Client: The target is a DUF427 domain-containing protein from Rhodococcus.

Target sequence: MQVSIAGAVVAETRKPVLLFETRLPVRYYLPSADVDFSVLEETDLHTSCPYKGTARYWSFTGPPRAENLAWSYPDPLPAVAPIAGHIAFYDEKVDLVVDGVPVPRPGG

Starting nanobody: DVQLVESGGGLVQAGGSLRLSCAASGFTISTSNMYWGRQAPGKGREWVSGIFWRSGTTAYASSVKGRFTISRDNAKNTLYLQMNNLKPEDTALYYCAKREGTYTKSIVYWGQGTQVTVSS

Backbone model:
Amino acid sequence: MQVSIAGAVVAETRKPVLLFETRLPVRYYLPSADVDFSVLEETDLHTSCPYKGTARYWSFTGPPRAENLAWSYPDPLPAVAPIAGHIAFYDEKVDLVVDGVPVPRPGG
Amino acid sequence: DVQLVESGGGLVQAGGSLRLSCAASGFTISTSNMYWGRQAPGKGREWVSGIFWRSGTTAYASSVKGRFTISRDNAKNTLYLQMNNLKPEDTALYYCAKREGTYTKSIVYWGQGTQVTVSS
């Protein structure tokens, strides 16, 4: 699985964790060791989910900059424990390739 | 020690060209994500171009796309920015940078910069 933004590869893994949630798109959670944090910058944004815990966020540094396009739950609740320390990306802000096949962006 | 030394700045008339250089030492640019940034007087910092070593892809801010070209000479361990069709709004301190990061930490190494001044 590969994630890229504007042609820059920001992550590549063979071991994504897939999270299926009712009425939500499937999310691919990538091990942090497979993410290139040199093109990402952590922001002050934090959100809380009563099901998953508190998320921290990263922006793509650019150019062009893409704000808060990635998140992680460092301390997830037990129901989703396997996503601990994994990074997910908004599908509409990145280009995903899974098993050599591009994943279509939502809405288009 | 990581060191970055920019050169090639100066005063130029609108429509002119400059080529900036960034001599790198203490690391190998061919395996690093390298950036050019700028800071105009009274403004925040802005990344204007990047070169991503893994894909070889180059990227540009919309304000400079089509006018600026990032490149590197791996044998000389040197990064370049060719700036064409310069405009007064390109006036800034220009610096090159190497970014590093992990899940827990982000580090940016950057030089002192080289001044570019574009007269109208």

Consultant: The structures and binding changes reflect a model's predictions of each variant's interface, not measurements.

Client: Numbering each chain sequentially, what does Y103W do to the binder?

Consultant: Tyr103 in CDR3 lies against target Ser32, Phe37, Arg56, Trp58, Ser72, Gly85 and Ile87, hydrogen-bonding to Ser72 and, through its backbone, to Arg56. Predicted affinity falls sharply with tryptophan. The nanobody has no reliable placement, perhaps because the double ring is too bulky for this pocket.

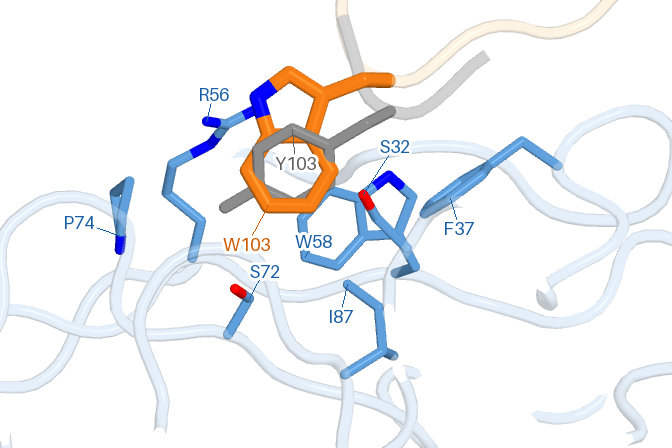
Y103W, with the old side chain gray, the new one orange and target residues, including Phe37, Trp58 and Ser72, blue. These views use one predicted model apiece and draw its polar contacts as dashes; only those that persist from model to model count as bonds in the text.

Client: What about N33H in CDR1?

Consultant: Asn33 hydrogen-bonds to target Asp36 and Ser38 and touches Val39. Computed binding goes far down. No dependable complex emerges; histidine's ring probably cannot reproduce the small amide's bonding geometry.

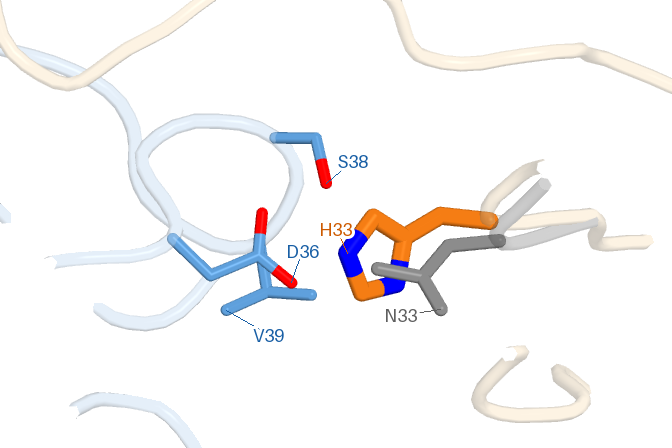
N33H overlaid on the earlier pose, beside target Asp36, Ser38 and Val39.

Client: And A59I in CDR2?

Consultant: Ala59 rests on target Pro63. Predicted affinity is about unchanged, so alanine stays. Isoleucine touches the same proline. Binder Trp47 and Phe52 gain packing, while Asn33 loses some and Ser55 loses a hydrogen bond, changes that may cancel out.

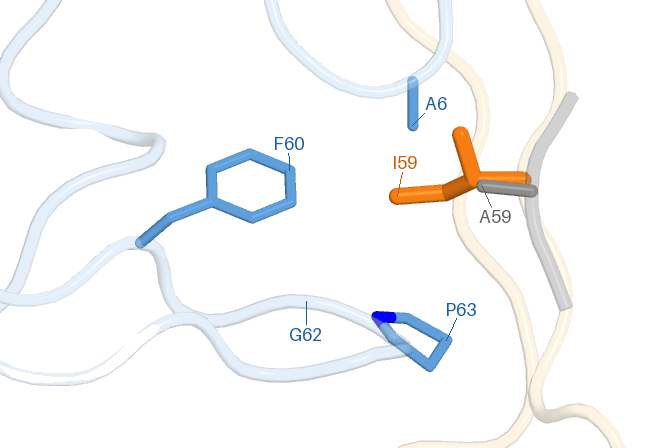
A59I near target Phe60, Gly62 and Pro63.

Client: How does Y103N fare?

Consultant: Tyr103 sits among target Phe37, Trp58 and Ile87. With asparagine, predicted affinity falls steeply. The binding position becomes uncertain, plausibly because a short polar side chain leaves those hydrophobic surfaces uncovered.

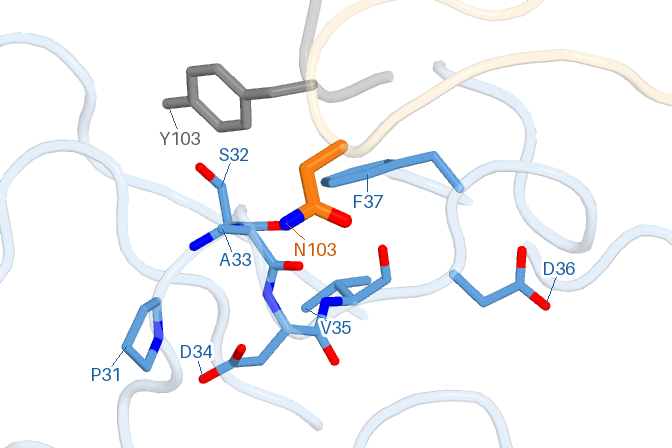
Y103N overlaid on the earlier pose, near target Ser32 and Phe37.

Client: What happens with V108T?

Consultant: Val108 in CDR3 has no consistent contact with the target. Computed binding goes up, and this becomes the working design. Threonine makes no steady contact either, although binder Arg99 gains a hydrogen bond to the backbone of target Leu40. An effect on the loop's shape is possible, but the contacts do not establish a cause.

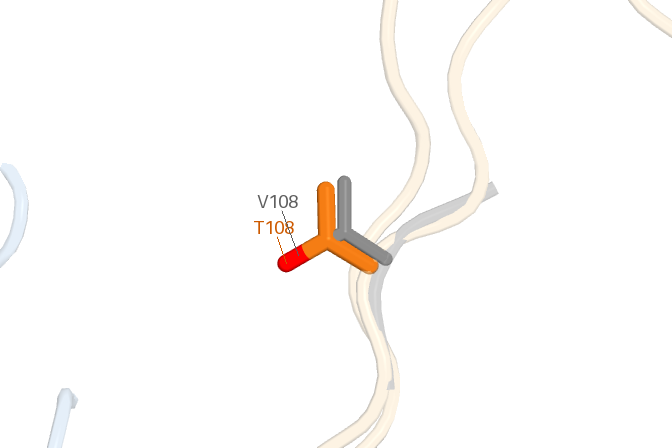
V108T, with no target residue close enough to draw.

Client: With Thr108 in place, what does Y103T do?

Consultant: Tyr103 has its earlier partners here, plus target Pro74. The mutation sends computed binding far down. No trustworthy arrangement is predicted. Threonine offers a hydroxyl, but presumably lacks the reach to fill the pocket or bond to target Ser72.

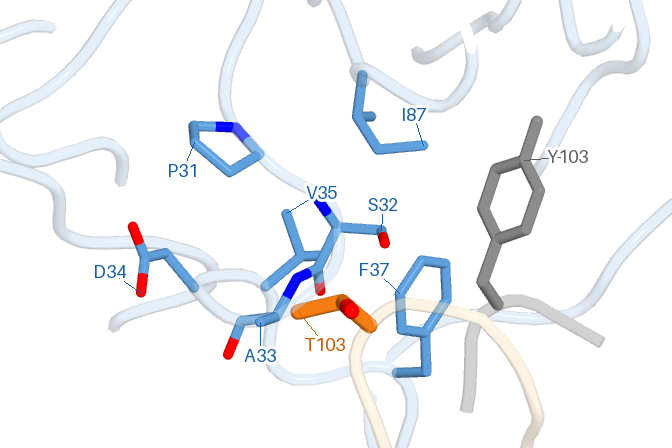
Y103T overlaid on the earlier pose, near target Ser32, Phe37 and Ile87.

Client: And Y35L in CDR1?

Consultant: Tyr35 hydrogen-bonds to target Thr61. Predicted affinity falls. Leucine only grazes target Gly62 and Pro63, while binder Asn33 and Arg99 lose packing against target Val39 and Thr61, respectively. Losing tyrosine's reach and hydroxyl probably loosens this patch.

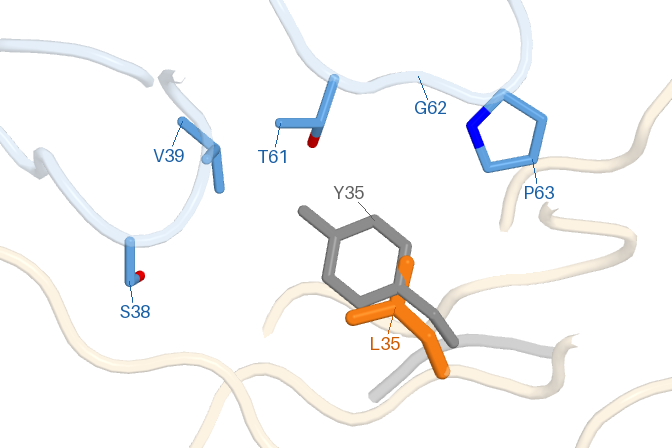
Y35L beside target Thr61, Gly62 and Pro63.

Client: What does F52N do?

Consultant: Phe52 in CDR2 presses against target Ala8 and Val39. There is a large fall in predicted affinity. The nanobody cannot be placed with confidence, which suggests that a small amide is a poor substitute for the ring on this nonpolar surface.

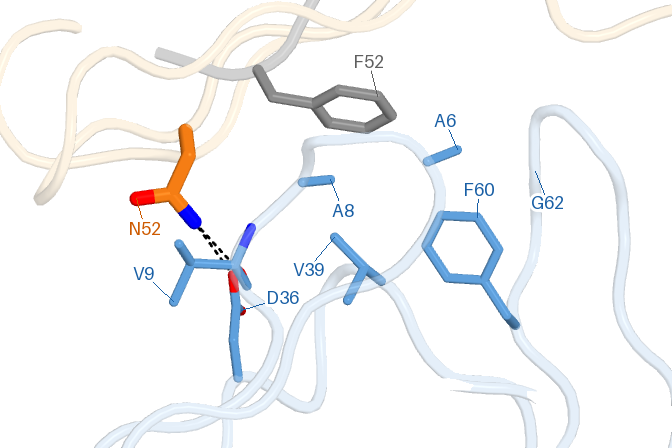
F52N near target Ala8, Val39 and Phe60.

Client: How about Y103F?

Consultant: Tyr103 combines ring packing with a hydrogen bond to target Ser72. Computed binding goes down sharply. Phenylalanine keeps much of the packing and the backbone bond to target Arg56, but the Ser72 bond disappears, as does binder Tyr35's bond to target Thr61. Taken with the other replacements, this suggests that the pocket needs both a ring of this size and its hydroxyl.

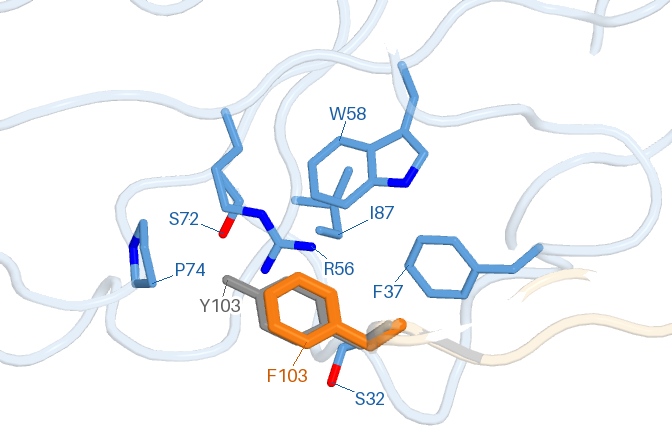
Y103F among target Phe37, Arg56, Trp58 and Ser72.

Client: What comes of G50L in CDR2?

Consultant: Gly50 only brushes target Pro63. Predicted affinity rises, so Leu50 joins Thr108 in the working design. Leucine settles against target Phe60, and binder Tyr35, Phe52 and Thr57 gain packing against target Thr61, Phe60 and Ala8, respectively. Filling a hydrophobic gap seems to outweigh losing Phe52's contact with target Val39 and the hydrogen bonds from binder Ser55 and Thr57 to target Gly7's backbone.

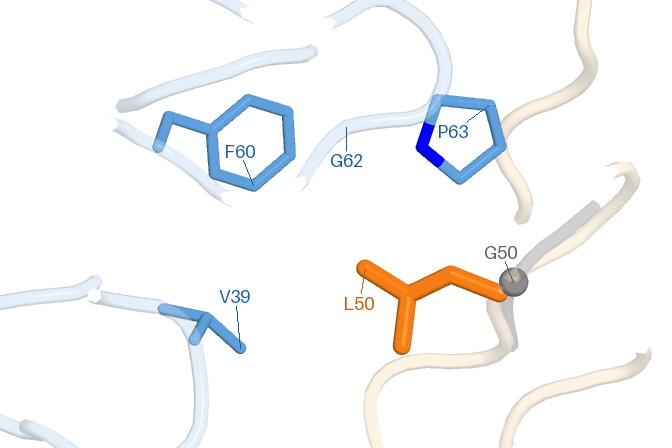
G50L near target Val39, Phe60 and Pro63.

Client: And N33Y on that design?

Consultant: Asn33 still bonds to target Asp36 and Ser38, alongside Val39. Predicted affinity falls a long way. There is no convincing bound arrangement; as with histidine, a ring probably does not fit this compact polar site.

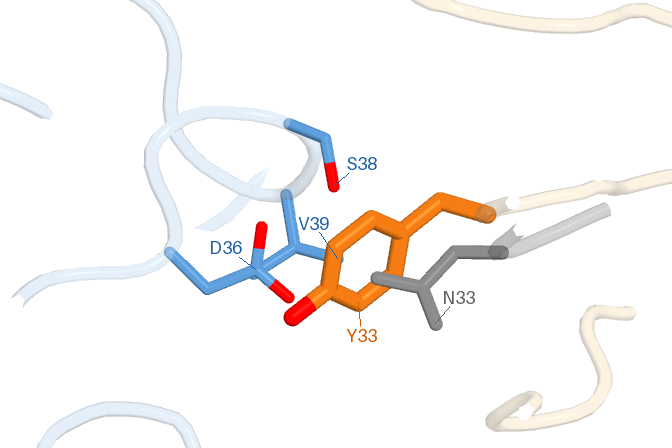
N33Y overlaid on the earlier pose, beside target Asp36, Ser38 and Val39.

Client: What about L50Y?

Consultant: Leu50 leans on target Phe60. With tyrosine, computed binding goes far down, so leucine stays. Tyrosine reaches target Ala8, Phe60, Gly62 and Pro63, and binder Arg99 gains a salt bridge to target Glu41. However, binder Trp47, Phe52 and Thr57 lose their packing against target Pro63, Phe60 and Ala8, respectively. The larger ring may win its own contacts by crowding out its neighbours.

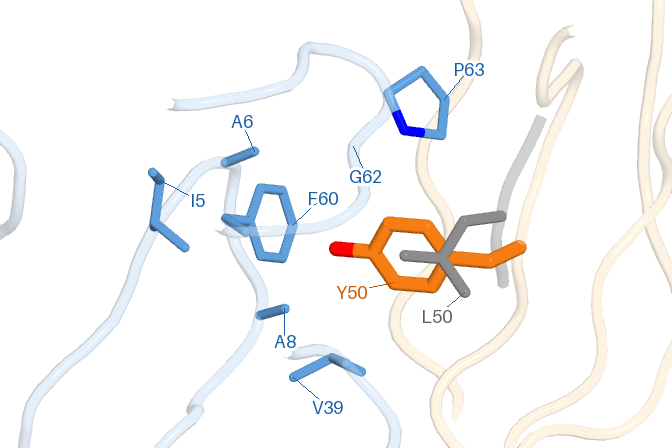
L50Y among target Ala8, Phe60, Gly62 and Pro63.

Client: How does E100Q in CDR3 compare?

Consultant: Glu100 makes only glancing contact with target Ser38. Computed binding holds roughly level, and the mutation is not kept. Glutamine skims the same serine, so the charge here appears to matter little.

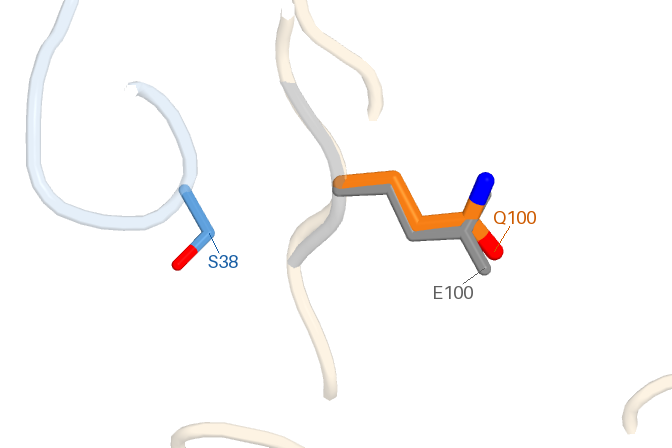
E100Q beside target Ser38.

Client: What does Y35L do now that Leu50 is present?

Consultant: Tyr35 now rests against target Thr61 as well as hydrogen-bonding to it. Predicted affinity falls again. Leucine scarcely reaches target Gly62, and although binder Phe52 regains target Val39, that apparently cannot make up for losing hold of Thr61.

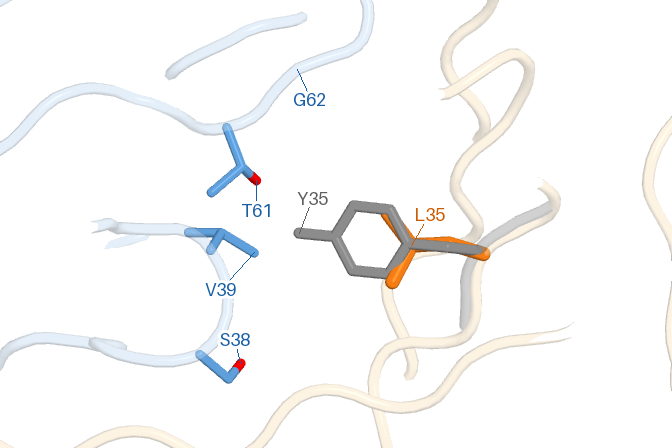
Y35L near target Val39, Thr61 and Gly62.

Client: And Y35Q?

Consultant: This replaces the same tyrosine, with its bond and packing at target Thr61. Computed binding goes down steeply. Glutamine bonds to the backbone of target Gly62 instead. A nearby hydrogen bond seems no substitute for a rigid ring holding a hydroxyl against Thr61.

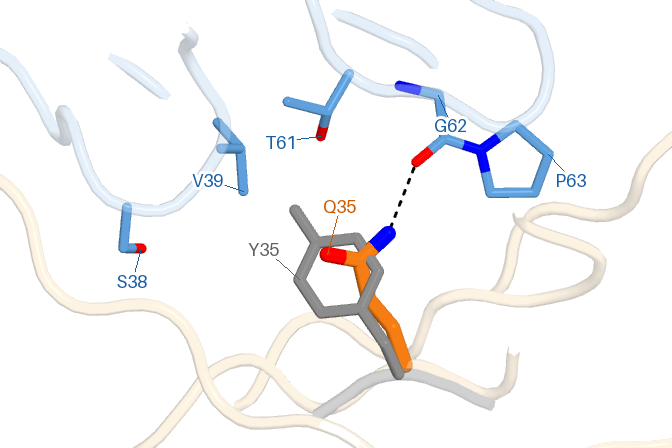
Y35Q beside target Thr61, Gly62 and Pro63.

Client: What happens with N33D?

Consultant: Asn33 pairs with target Asp36 and Ser38 and contacts Val39. Predicted affinity falls heavily. Aspartate finds no lasting partner, the nanobody shifts, and binder Tyr103 loses its packing against target Arg56. Aspartate matches asparagine in size, but lacks its hydrogen-bond donor and is probably repelled by Asp36.

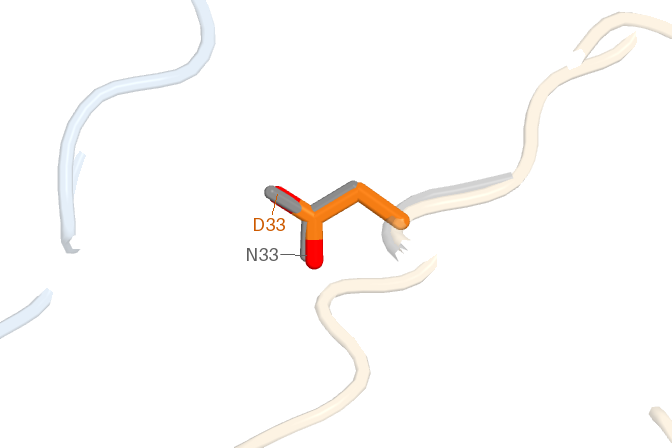
N33D with the old binder overlaid on the new pose and no target residue close enough to draw.

Client: Which design comes out best overall?

Consultant: The one carrying G50L/V108T. Its predicted affinity is far above that of the start, and its interface is modelled with confidence.

Final sequence: DVQLVESGGGLVQAGGSLRLSCAASGFTISTSNMYWGRQAPGKGREWVSLIFWRSGTTAYASSVKGRFTISRDNAKNTLYLQMNNLKPEDTALYYCAKREGTYTKSITYWGQGTQVTVSS

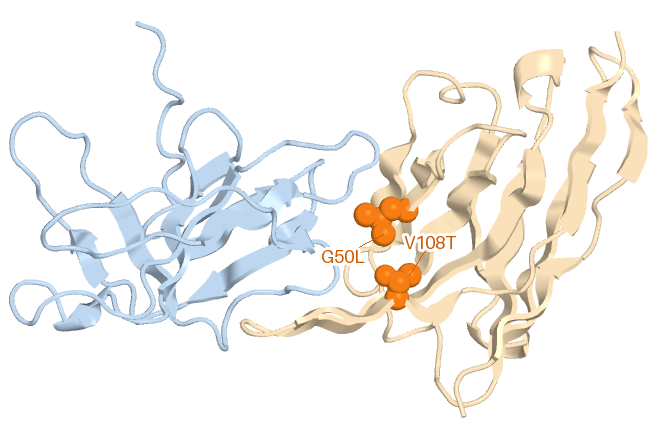
The final complex, with the target pale blue, the binder pale orange and the G50L/V108T side chains as orange spheres.

Client: So what does this target want from a binder?

Consultant: The predictions favor tyrosine at binder position 103, with its ring among target Phe37, Trp58 and Ile87 and its hydroxyl at Ser72. In CDR1 they favor the small neutral amide of Asn33 facing target Asp36 and Ser38, and Tyr35 reaching target Thr61.

In CDR2 they favor hydrophobic side chains of fitting size, Leu50 and Phe52, over the patch formed by target Phe60 and Ala8. Binder Trp47, Thr57 and Arg99 add supporting contacts, though no mutation tests them. Threonine is preferred to valine at 108, apparently indirectly, while the mutations at 59 and 100 make little difference.

The predictions argue against rings or negative charge at 33, leucine or glutamine at 35, tyrosine's bulk at 50 and a small polar residue at 52. At 103 they disfavor every replacement tried, even one that removes only the hydroxyl.